# A minibinder for a DUF3224 domain-containing protein

The starting design is a 71-residue minibinder that sets three strands and a helix against a DUF3224 domain-containing protein from an Acidobacteriota bacterium, mostly on the target's strands. All structures and binding effects here are computed predictions, not measurements, and could be mistaken.

Target sequence: MISVSGSFRGSIRAQSAIVLPDQPNHSVSIAEITGIQKSSDENWNNATCTYWAIAEIAGNSGTQRGYYSNEHGAAGREYGDYEGKISIVNGQVIVEGTWACTRGTEKFHGLSARGTFRTRLASPTEVEVSWEGTYELAAKAQAG

Starting binder: MKKKKRYKVRIKIYYRDDDGDKKELFVYDFDNASPDELKRLLNFFQDLKKNIAGNDDIEVEMEIKEYEEEE

A model of the two together, with the target as the first chain:
């Protein structure tokens, strides 16, 4: 397993939300976010990330779950899911949680990857995401 | 006595893993929605479908059951 970290600034491309009437201050939203990965690891740097974030908030806290993809051009794609907790700290919306690869294509076929992330809402339309974890490519594992 | 229409609504967002099992990303149940609340949930569901249109793995479902309630 190889240690890896990265970050990206994501743009919220589409967003839908509804205030749920079952509890005070209860809402659910979905957002499509896209950004370009920054990483010192060449396998992850410059990948185009798109993810769909489903946020459920009650009061000043909540949960977020999502599904992501990273496009690596000719090298292929890899996908995963994540789960995190939403908190509001000093007026800042923060999400922290875990992510894991679910599948990959081409170079990323058989990818094993997992880790943690932290997201900050930087503006009404932008997020800053940092993440870290470990991975292993199936071709490299088989060869070794 | 007048009767009013009410709705039981379920919304699910999920993907299927390699074994074909559903991996739920979101499940919402609302047992007693008014027509206006149903309309808002339907609009949300349409927006949800648009938001995920670029991803072949994510699936969404909505179930609606209508019933009558006395006022």
């Amino acid at each position: 397993m190889i240690s890896v970290s990265g970050s990206f600034r994501g743009s919220i491309r589409a967003q839908s939300a509804i205030v749920l009437p079952d509890q005070p201050n209860h809402s659910v939203s979905i957002a499509e976010i896209t950004g370009i990965q920054k990483s010192s690891d060449e396998n992850w740097n410059n990948a185009t990330c798109t993810y769909w974030a489903i946020a459920e908030i009650a009061g000043n806290s909540g949960t977020q779950r999502g599904y992501y993809s990273n496009e690596h051009g000719a090298a292929g794609r890899e996908y995963g899911d994540y789960e995190g907790k939403i908190s509001i700290v000093n007026g800042q919306v923060i999400v922290e949680g875990t992510w894991a690869c679910t599948r990959g294509t081409e170079k990323f076929h058989g990818l094993s990857a997992r880790g943690t992330f932290r997201t900050r809402l930087a503006s009404p339309t932008e997020v800053e995401v940092s993440w870290e974890g470990t991975y292993e490519l199936a071709a490299k594992a088989q060869a070794g | 006595m007048k009767k009013k229409k009410r709705y039981k609504v379920r919304i699910k967002i999920y993907y299927r893993d390699d074994d074909g099992d559903k991996k739920e990303l979101f499940v919402y149940d609302f047992d007693n929605a008014s027509p206006d609340e149903l309309k808002r949930l339907l609009n949300f569901f349409q927006d949800l479908k648009k938001n995920i249109a670029g991803n072949d793995d994510i699936e969404v479902e909505m179930e609606i059951k209508e019933y009558e309630e006395e006022e």

From the binder's strands, Ile13, Leu25 and Phe26 meet target Ile54, while Tyr15 and Ile58 lie against target Tyr67. Binder Tyr28 and Phe30 reach the target loop from Leu20 to Asp22. On the binder's helix, Phe44 covers target Ser16 to Ile18, and Leu48 and Asn51 touch target Ile30.

Each mutant carries one or two swaps in the binder and is compared with the incumbent, the best design so far.

## Leu25Met + Phe30Asn

Compared with the starting design, Leu25Met + Phe30Asn is predicted to reduce affinity sharply. Binder Leu25 rests on target Ile54 and Gly66, and binder Phe30 on target Pro21 and Asp22. The mutant has no reliable pose. Either the more flexible methionine or the loss of the ring could be responsible.

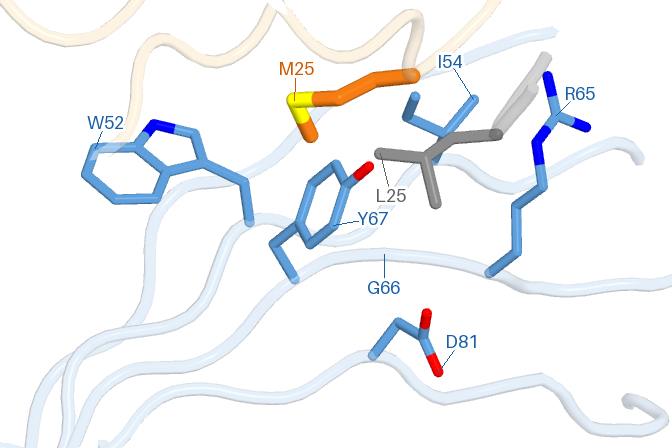
Leu25Met near target Ile54, Gly66 and Tyr67, with the old side chain in gray, the new one in orange and target residues in blue. These views use one predicted model apiece and draw its polar contacts as dashes; the discussion ignores those that don't recur across predictions.

## Phe44Met

As a variant of the incumbent, Phe44Met is expected to be a much weaker binder. The helix's phenylalanine spans target Ser16, Ala17, Ile18 and Val28. With methionine, the complex cannot be placed with confidence. Hydrophobic character alone is evidently not enough here.

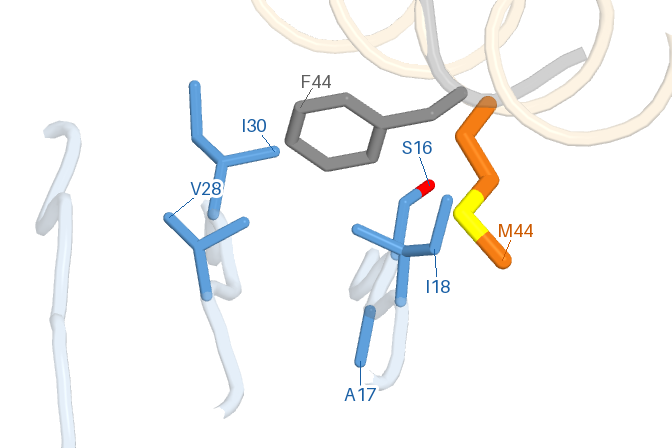
Phe44Met, laid onto the earlier design's pose, with target Ser16, Ala17, Ile18 and Val28.

## Asp18Glu + Ile58Leu

The predicted effect of Asp18Glu + Ile58Leu is favorable for binding. In a binder loop, Asp18 has no lasting target contact, whereas the longer glutamate grazes target Thr102 and the positively charged Arg103. On the third strand, Leu58 keeps isoleucine's contacts with target Trp52 and Tyr67.

Binder Asn51 shifts its hydrogen bond from target Ser16 to the Ala14 backbone, and binder Leu25 leaves target Ile54 while gaining a backbone hydrogen bond to Arg65. Neither swap can take sole credit, and both pass into the new incumbent.

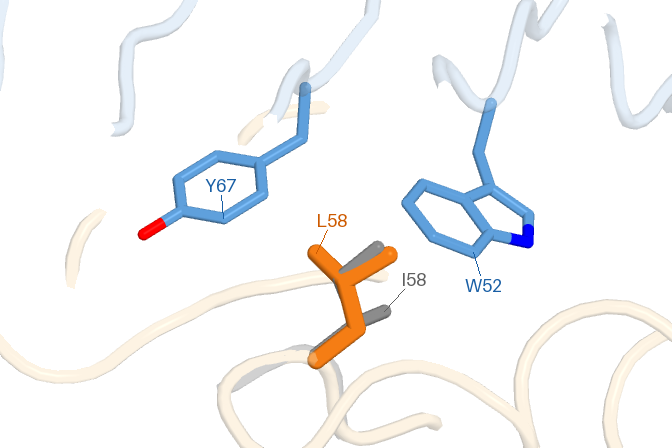
Ile58Leu beside target Trp52 and Tyr67.

## Asn51Ser + Asp57His

Against the incumbent, Asn51Ser + Asp57His is predicted to lower affinity greatly. Binder Asn51 touches target Ala14, Ile30 and Trp52. In a binder loop, Asp57 hydrogen-bonds to target Tyr67 and forms a salt bridge with Arg103. Serine shortens the first side chain and histidine removes the charge of the second, but no dependable pose emerges to show which matters.

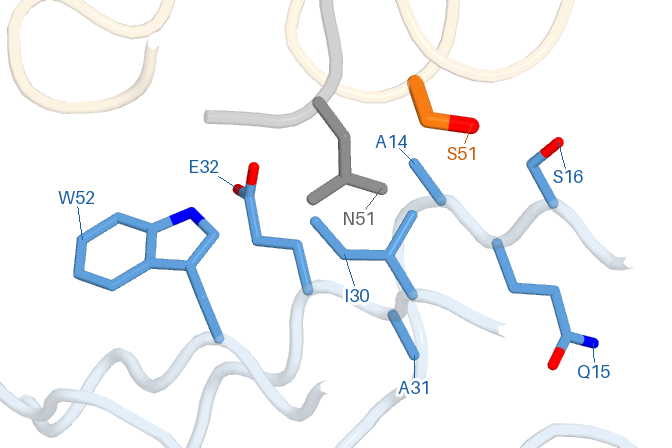
Asn51Ser near target Ala14, Ile30 and Trp52.

## Tyr15Asn + Leu25Glu

Tyr15Asn + Leu25Glu is modelled as a far weaker binder than the incumbent. Binder Tyr15 lies against target Tyr67 and Thr102 and hydrogen-bonds to Asp81, while binder Leu25 covers target Gly66 and Tyr67. The mutant's placement is uncertain. Removing a ring and adding a charge plausibly spoil this shared patch.

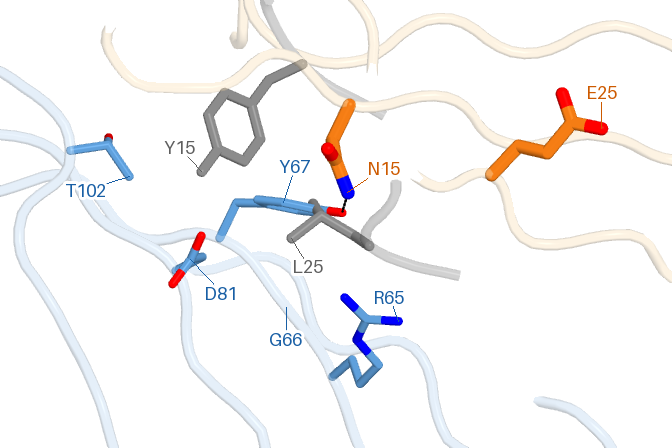
Tyr15Asn + Leu25Glu with target Gly66, Tyr67, Asp81 and Thr102.

## Leu25Thr + Phe26Tyr

The computed effect of Leu25Thr + Phe26Tyr is strongly unfavorable for binding. Threonine offers less nonpolar surface to target Gly66 and Tyr67, and tyrosine adds a hydroxyl to a ring that sits on target Val28 and Ile54. Both make a hydrophobic contact more polar, which may be why no clear pose appears.

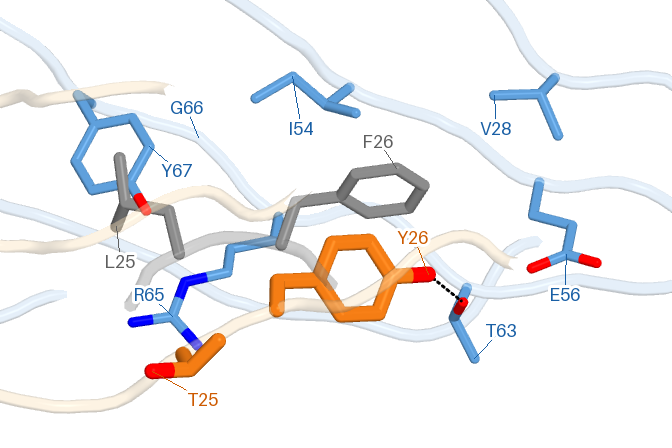
Leu25Thr + Phe26Tyr with target Val28, Ile54, Gly66 and Tyr67.

## Tyr28Asp + Leu58Phe

Relative to the incumbent, Tyr28Asp + Leu58Phe is predicted to cut affinity severely. Aspartate replaces a ring lying on target Leu20 and Val28 with a short, charged group. Phenylalanine adds bulk against target Trp52 and Tyr67. Lost packing or crowding could each contribute, but the modelled complex is too uncertain to tell.

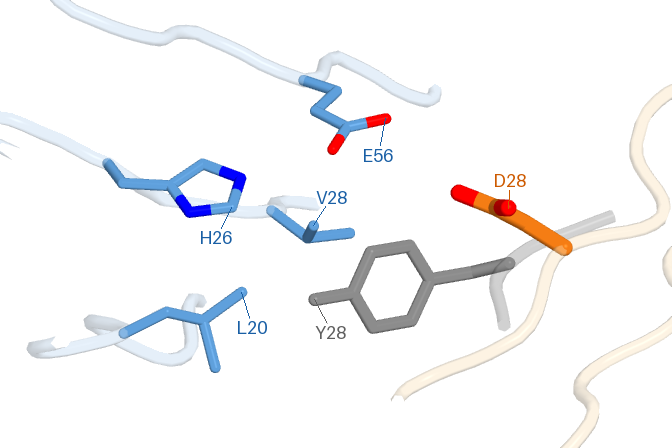
Tyr28Asp, laid onto the earlier design's pose, with target Leu20, His26 and Val28.

## Glu18Phe + Asn51Asp

As a variant of the incumbent, Glu18Phe + Asn51Asp is a much weaker predicted binder. Binder Phe18 leans on target Arg103, which glutamate only brushes. Binder Asp51 keeps target Ile30 and Trp52 but exchanges the Ala14 hydrogen bond for bonds to Ser16. These contacts do not explain the drop, although partly burying a charge beside target Ile30 could be costly.

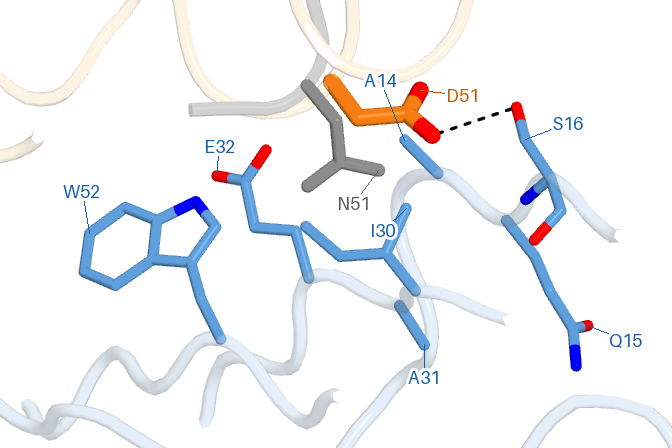
Asn51Asp with target Ala14, Ser16, Ile30 and Trp52.

## Leu25Asp

The predicted effect of Leu25Asp is very unfavorable for binding. Leucine's nonpolar cover over target Gly66 and Tyr67 gives way to a short carboxylate, and the binder finds no settled position. This single swap suggests that the site needs leucine's shape and nonpolar surface, consistent with the paired methionine, glutamate and threonine results.

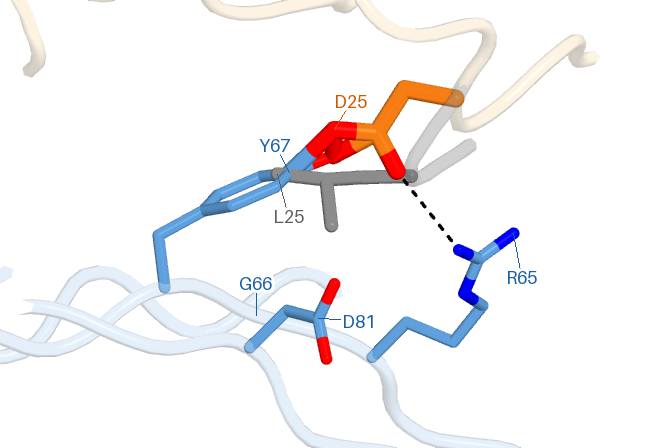
Leu25Asp near target Arg65, Gly66, Tyr67 and Asp81.

## Tyr28Ala + Phe30Asn

Compared with the incumbent, Tyr28Ala + Phe30Asn is predicted to reduce affinity. Both rings on the binder's second strand lie against target Leu20, and Tyr28 also meets target Val28. Afterward, alanine only skims target Leu20 and asparagine only skims Pro21. The smaller side chains probably leave too much of this loop uncovered.

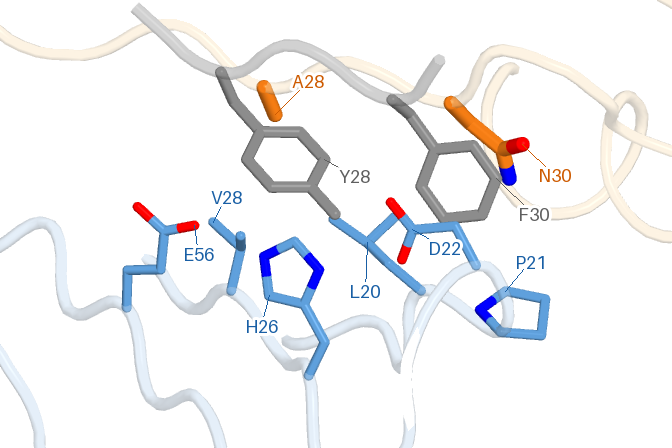
Tyr28Ala + Phe30Asn with target Leu20, Pro21, Asp22 and Val28.

## Asn51Leu + Leu58Tyr

Asn51Leu + Leu58Tyr is expected to bind far more weakly than the incumbent. Leucine cannot make asparagine's side-chain hydrogen bond to the target Ala14 backbone, and tyrosine brings a large ring up to target Trp52 and Tyr67. No trustworthy pose results. As with phenylalanine, crowding at binder position 58 is possible but unproven.

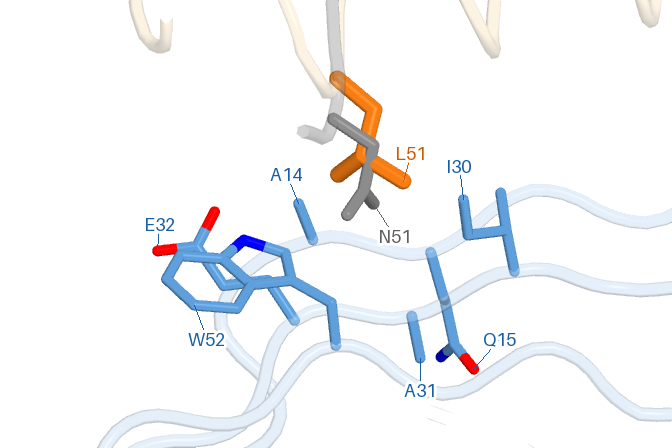
Asn51Leu near target Ala14, Ile30 and Trp52.

## Phe44Glu + Asp57Tyr

The predicted effect of Phe44Glu + Asp57Tyr is roughly neutral for binding. Binder Glu44 gives up most of phenylalanine's packing but keeps target Ile18 and hydrogen-bonds to the Val19 backbone. Binder Tyr57 stays against target Tyr67, without aspartate's hydrogen bond or its salt bridge to Arg103.

New contacts from binder Ile13 to target Ile30 and from binder Leu25 to target Ile54 may compensate. The incumbent stays, but neither the ring at 44 nor the salt bridge appears indispensable.

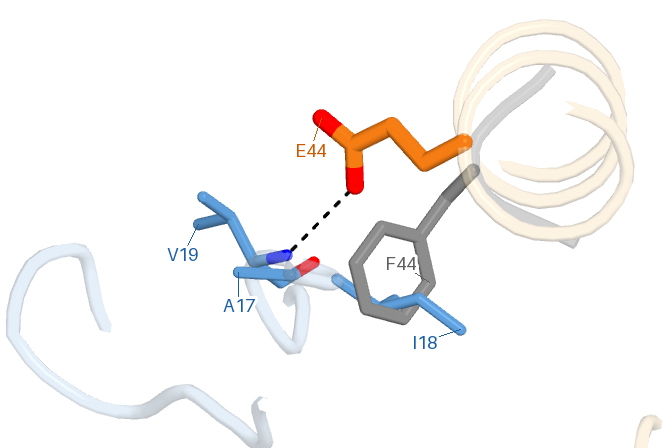
Phe44Glu, with the old binder laid onto the new pose, beside target Ala17, Ile18 and Val19.

## Tyr15Lys + Asp57Arg

Against the incumbent, Tyr15Lys + Asp57Arg is predicted to reduce affinity markedly. Lysine removes the ring from beside target Tyr67, and arginine puts a positive charge where aspartate pairs with target Arg103. Repulsion is a plausible cause, though there is no credible pose to check it against.

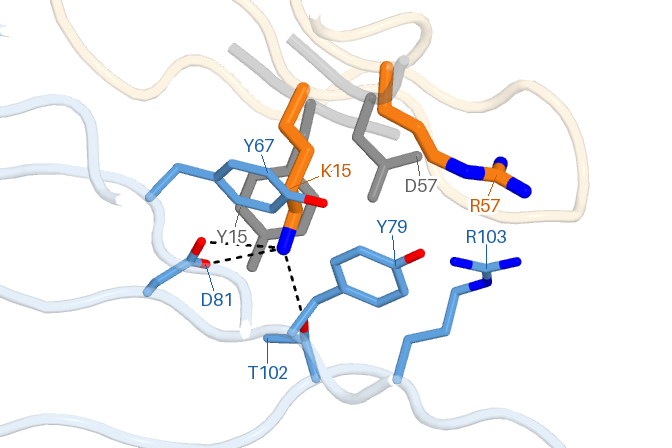
Tyr15Lys + Asp57Arg with target Tyr67, Asp81 and Arg103.

## Asp47Ser + Leu48Val

As a variant of the incumbent, Asp47Ser + Leu48Val is predicted to be a much stronger binder. On the helix, Asp47 merely rests against target Ser16, whereas serine hydrogen-bonds to it. Binder Val48 keeps leucine's contact with target Ile30.

The smaller pair may let the binder seat better: its Leu25, Phe26 and Tyr28 pick up target Ile54, Glu56 and Pro21, respectively, although contacts such as binder Leu41 with target Ile18 lapse. The two contributions cannot be separated, and this mutant becomes the incumbent.

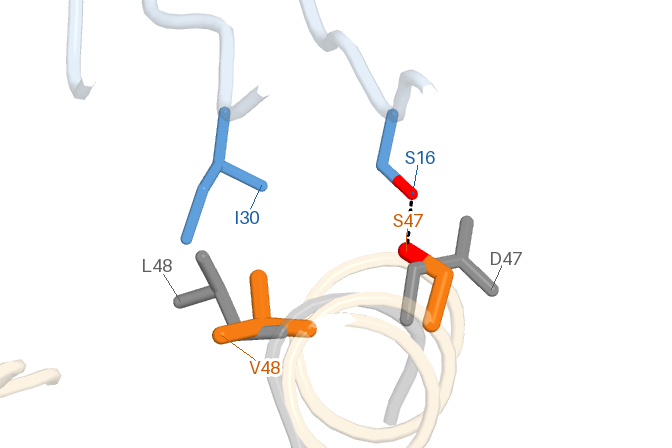
Asp47Ser + Leu48Val with target Ser16 and Ile30.

## Leu58Glu

The computed effect of Leu58Glu is strongly unfavorable for binding. Leucine nestles against target Trp52 and Tyr67, while the glutamate mutant has no well-defined pose. These rings probably compensate poorly for the water a carboxylate must shed. Across the variants, a medium-sized aliphatic side chain seems to suit them best.

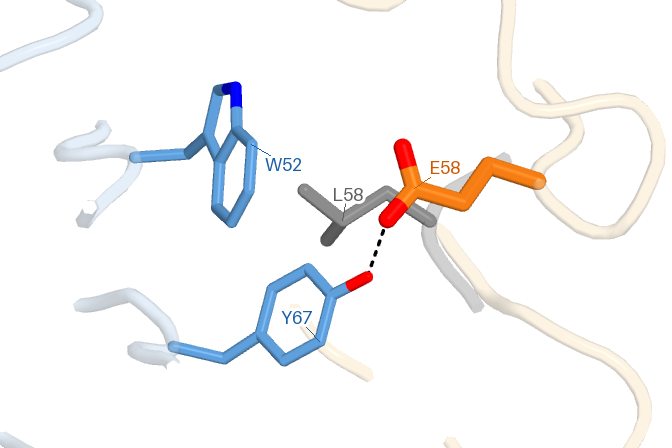
Leu58Glu beside target Trp52 and Tyr67.

## Ile52Leu

Compared with the incumbent, Ile52Leu is predicted to lower affinity. Both side chains touch target Trp52 from the helix. Around them, binder Asn51 loses target Ile30 and binder Asn55 loses target Tyr67, while binder Ile13 and Phe44 gain target Ile30. The altered branching may shift the helix, but the contacts give no clear explanation.

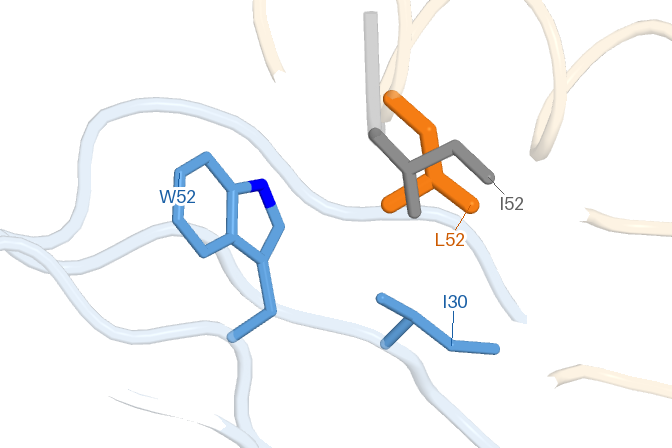
Ile52Leu with target Ile30 and Trp52.

## Glu18Asn + Arg40Tyr

Glu18Asn + Arg40Tyr is modelled as a far weaker binder than the incumbent. Binder Glu18 now lies against target Arg103, which the shorter, neutral asparagine hardly reaches. On the helix, Tyr40 retains arginine's hydrogen bond to the target Val19 backbone and adds packing on Val19 and Pro21. However, binder Phe44 loses target Ser16 and Ala17. A displaced helix or the missing charge at 18 may outweigh the gains.

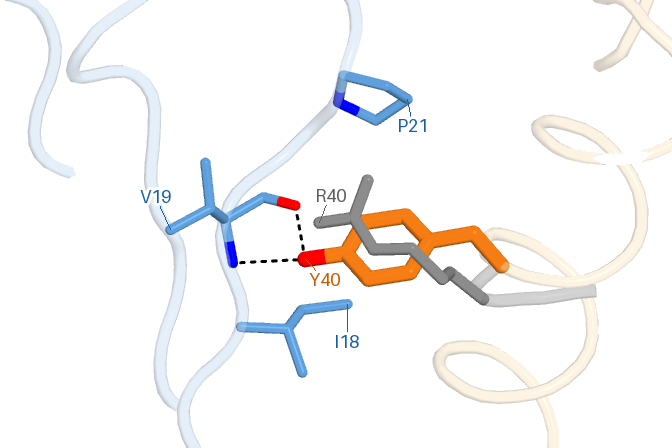
Arg40Tyr with target Ile18, Val19 and Pro21.

## Tyr15Lys + Tyr28Lys

The predicted effect of Tyr15Lys + Tyr28Lys is unfavorable for binding. Binder Lys15 keeps target Tyr67 and forms a salt bridge with Asp81, but loses Thr102. Binder Tyr28 covers target Leu20 to Asp22 and His26, hydrogen-bonding to Asp22; lysine abandons these for a salt bridge with target Glu56. The charge pairs apparently do not repay the lost aromatic packing.

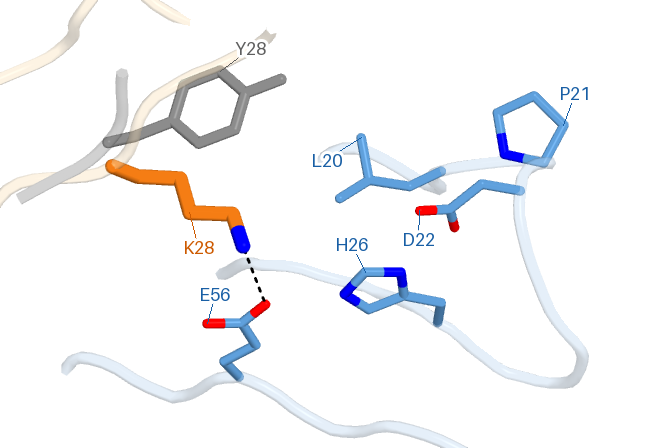
Tyr15Lys + Tyr28Lys, showing Tyr28Lys with target Leu20, Pro21, Asp22, His26 and Glu56.

## Asn51Ile

Relative to the incumbent, Asn51Ile is predicted to enhance affinity. Isoleucine keeps the contact with target Ile30 and the backbone hydrogen bond to Trp52, and extends across target Ala14, Gln15 and Ser16. Binder Phe44 also gains target Ile30, while binder Ser47 loses its hydrogen bond to target Ser16.

Broader packing is the likely benefit, and the swap is kept. The earlier leucine here came with Leu58Tyr and a different incumbent, so that result does not establish a preference between the two isomers.

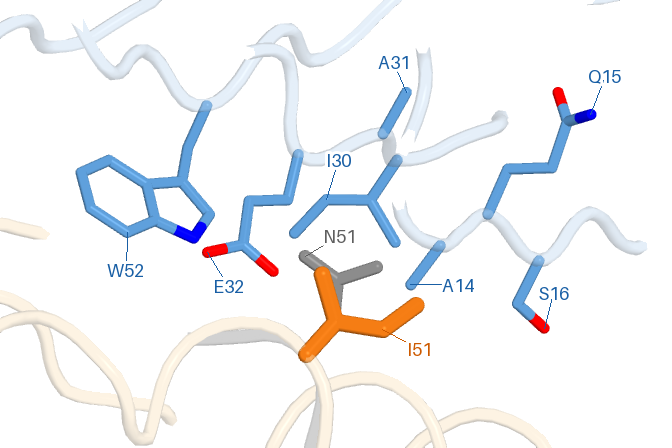
Asn51Ile with target Ala14, Gln15, Ser16, Ile30 and Trp52.

## The final design

The best design carries Asp18Glu + Asp47Ser + Leu48Val + Asn51Ile + Ile58Leu. It has a confidently modelled interface and is predicted to bind far better than the start.

Final binder: MKKKKRYKVRIKIYYRDEDGDKKELFVYDFDNASPDELKRLLNFFQSVKKIIAGNDDLEVEMEIKEYEEEE

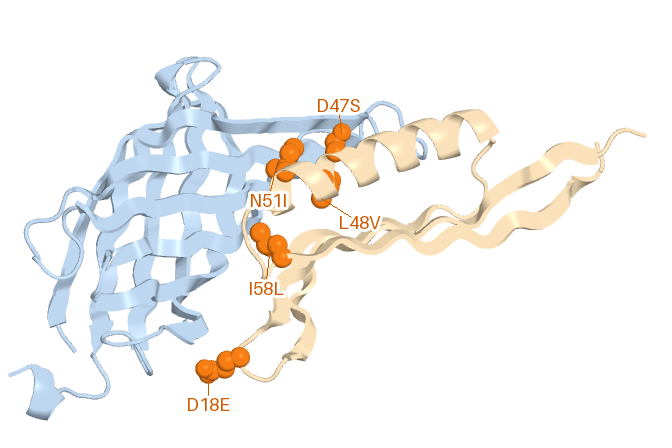
The final complex, with the target pale blue, the binder pale orange and the side chains that differ from the start as orange spheres.

## What this target wants

The predictions favor nonpolar cover on the target's strands: binder Leu25 and Phe26 around target Ile54, Leu58 against target Trp52 and Tyr67, and Ile51 between target Ala14 and Ile30. They also favor rings at binder positions 15, 28 and 30, with tyrosines hydrogen-bonding to target Asp81 and Asp22, though these positions were only changed in pairs.

On the binder's helix, the favored set includes the small Ser47 and Val48 together, with isoleucine rather than leucine at 52. Phe44 fares far better than methionine, although glutamate is tolerated alongside Tyr57. Acidic side chains at binder positions 18 and 57 suit target Arg103, but that salt bridge from 57 appears replaceable.

The predictions argue most clearly against acidic side chains at binder positions 25 and 58. Paired swaps also caution against large rings at 58, a positive charge at 57, and trading both Tyr15 and Tyr28 for salt bridges.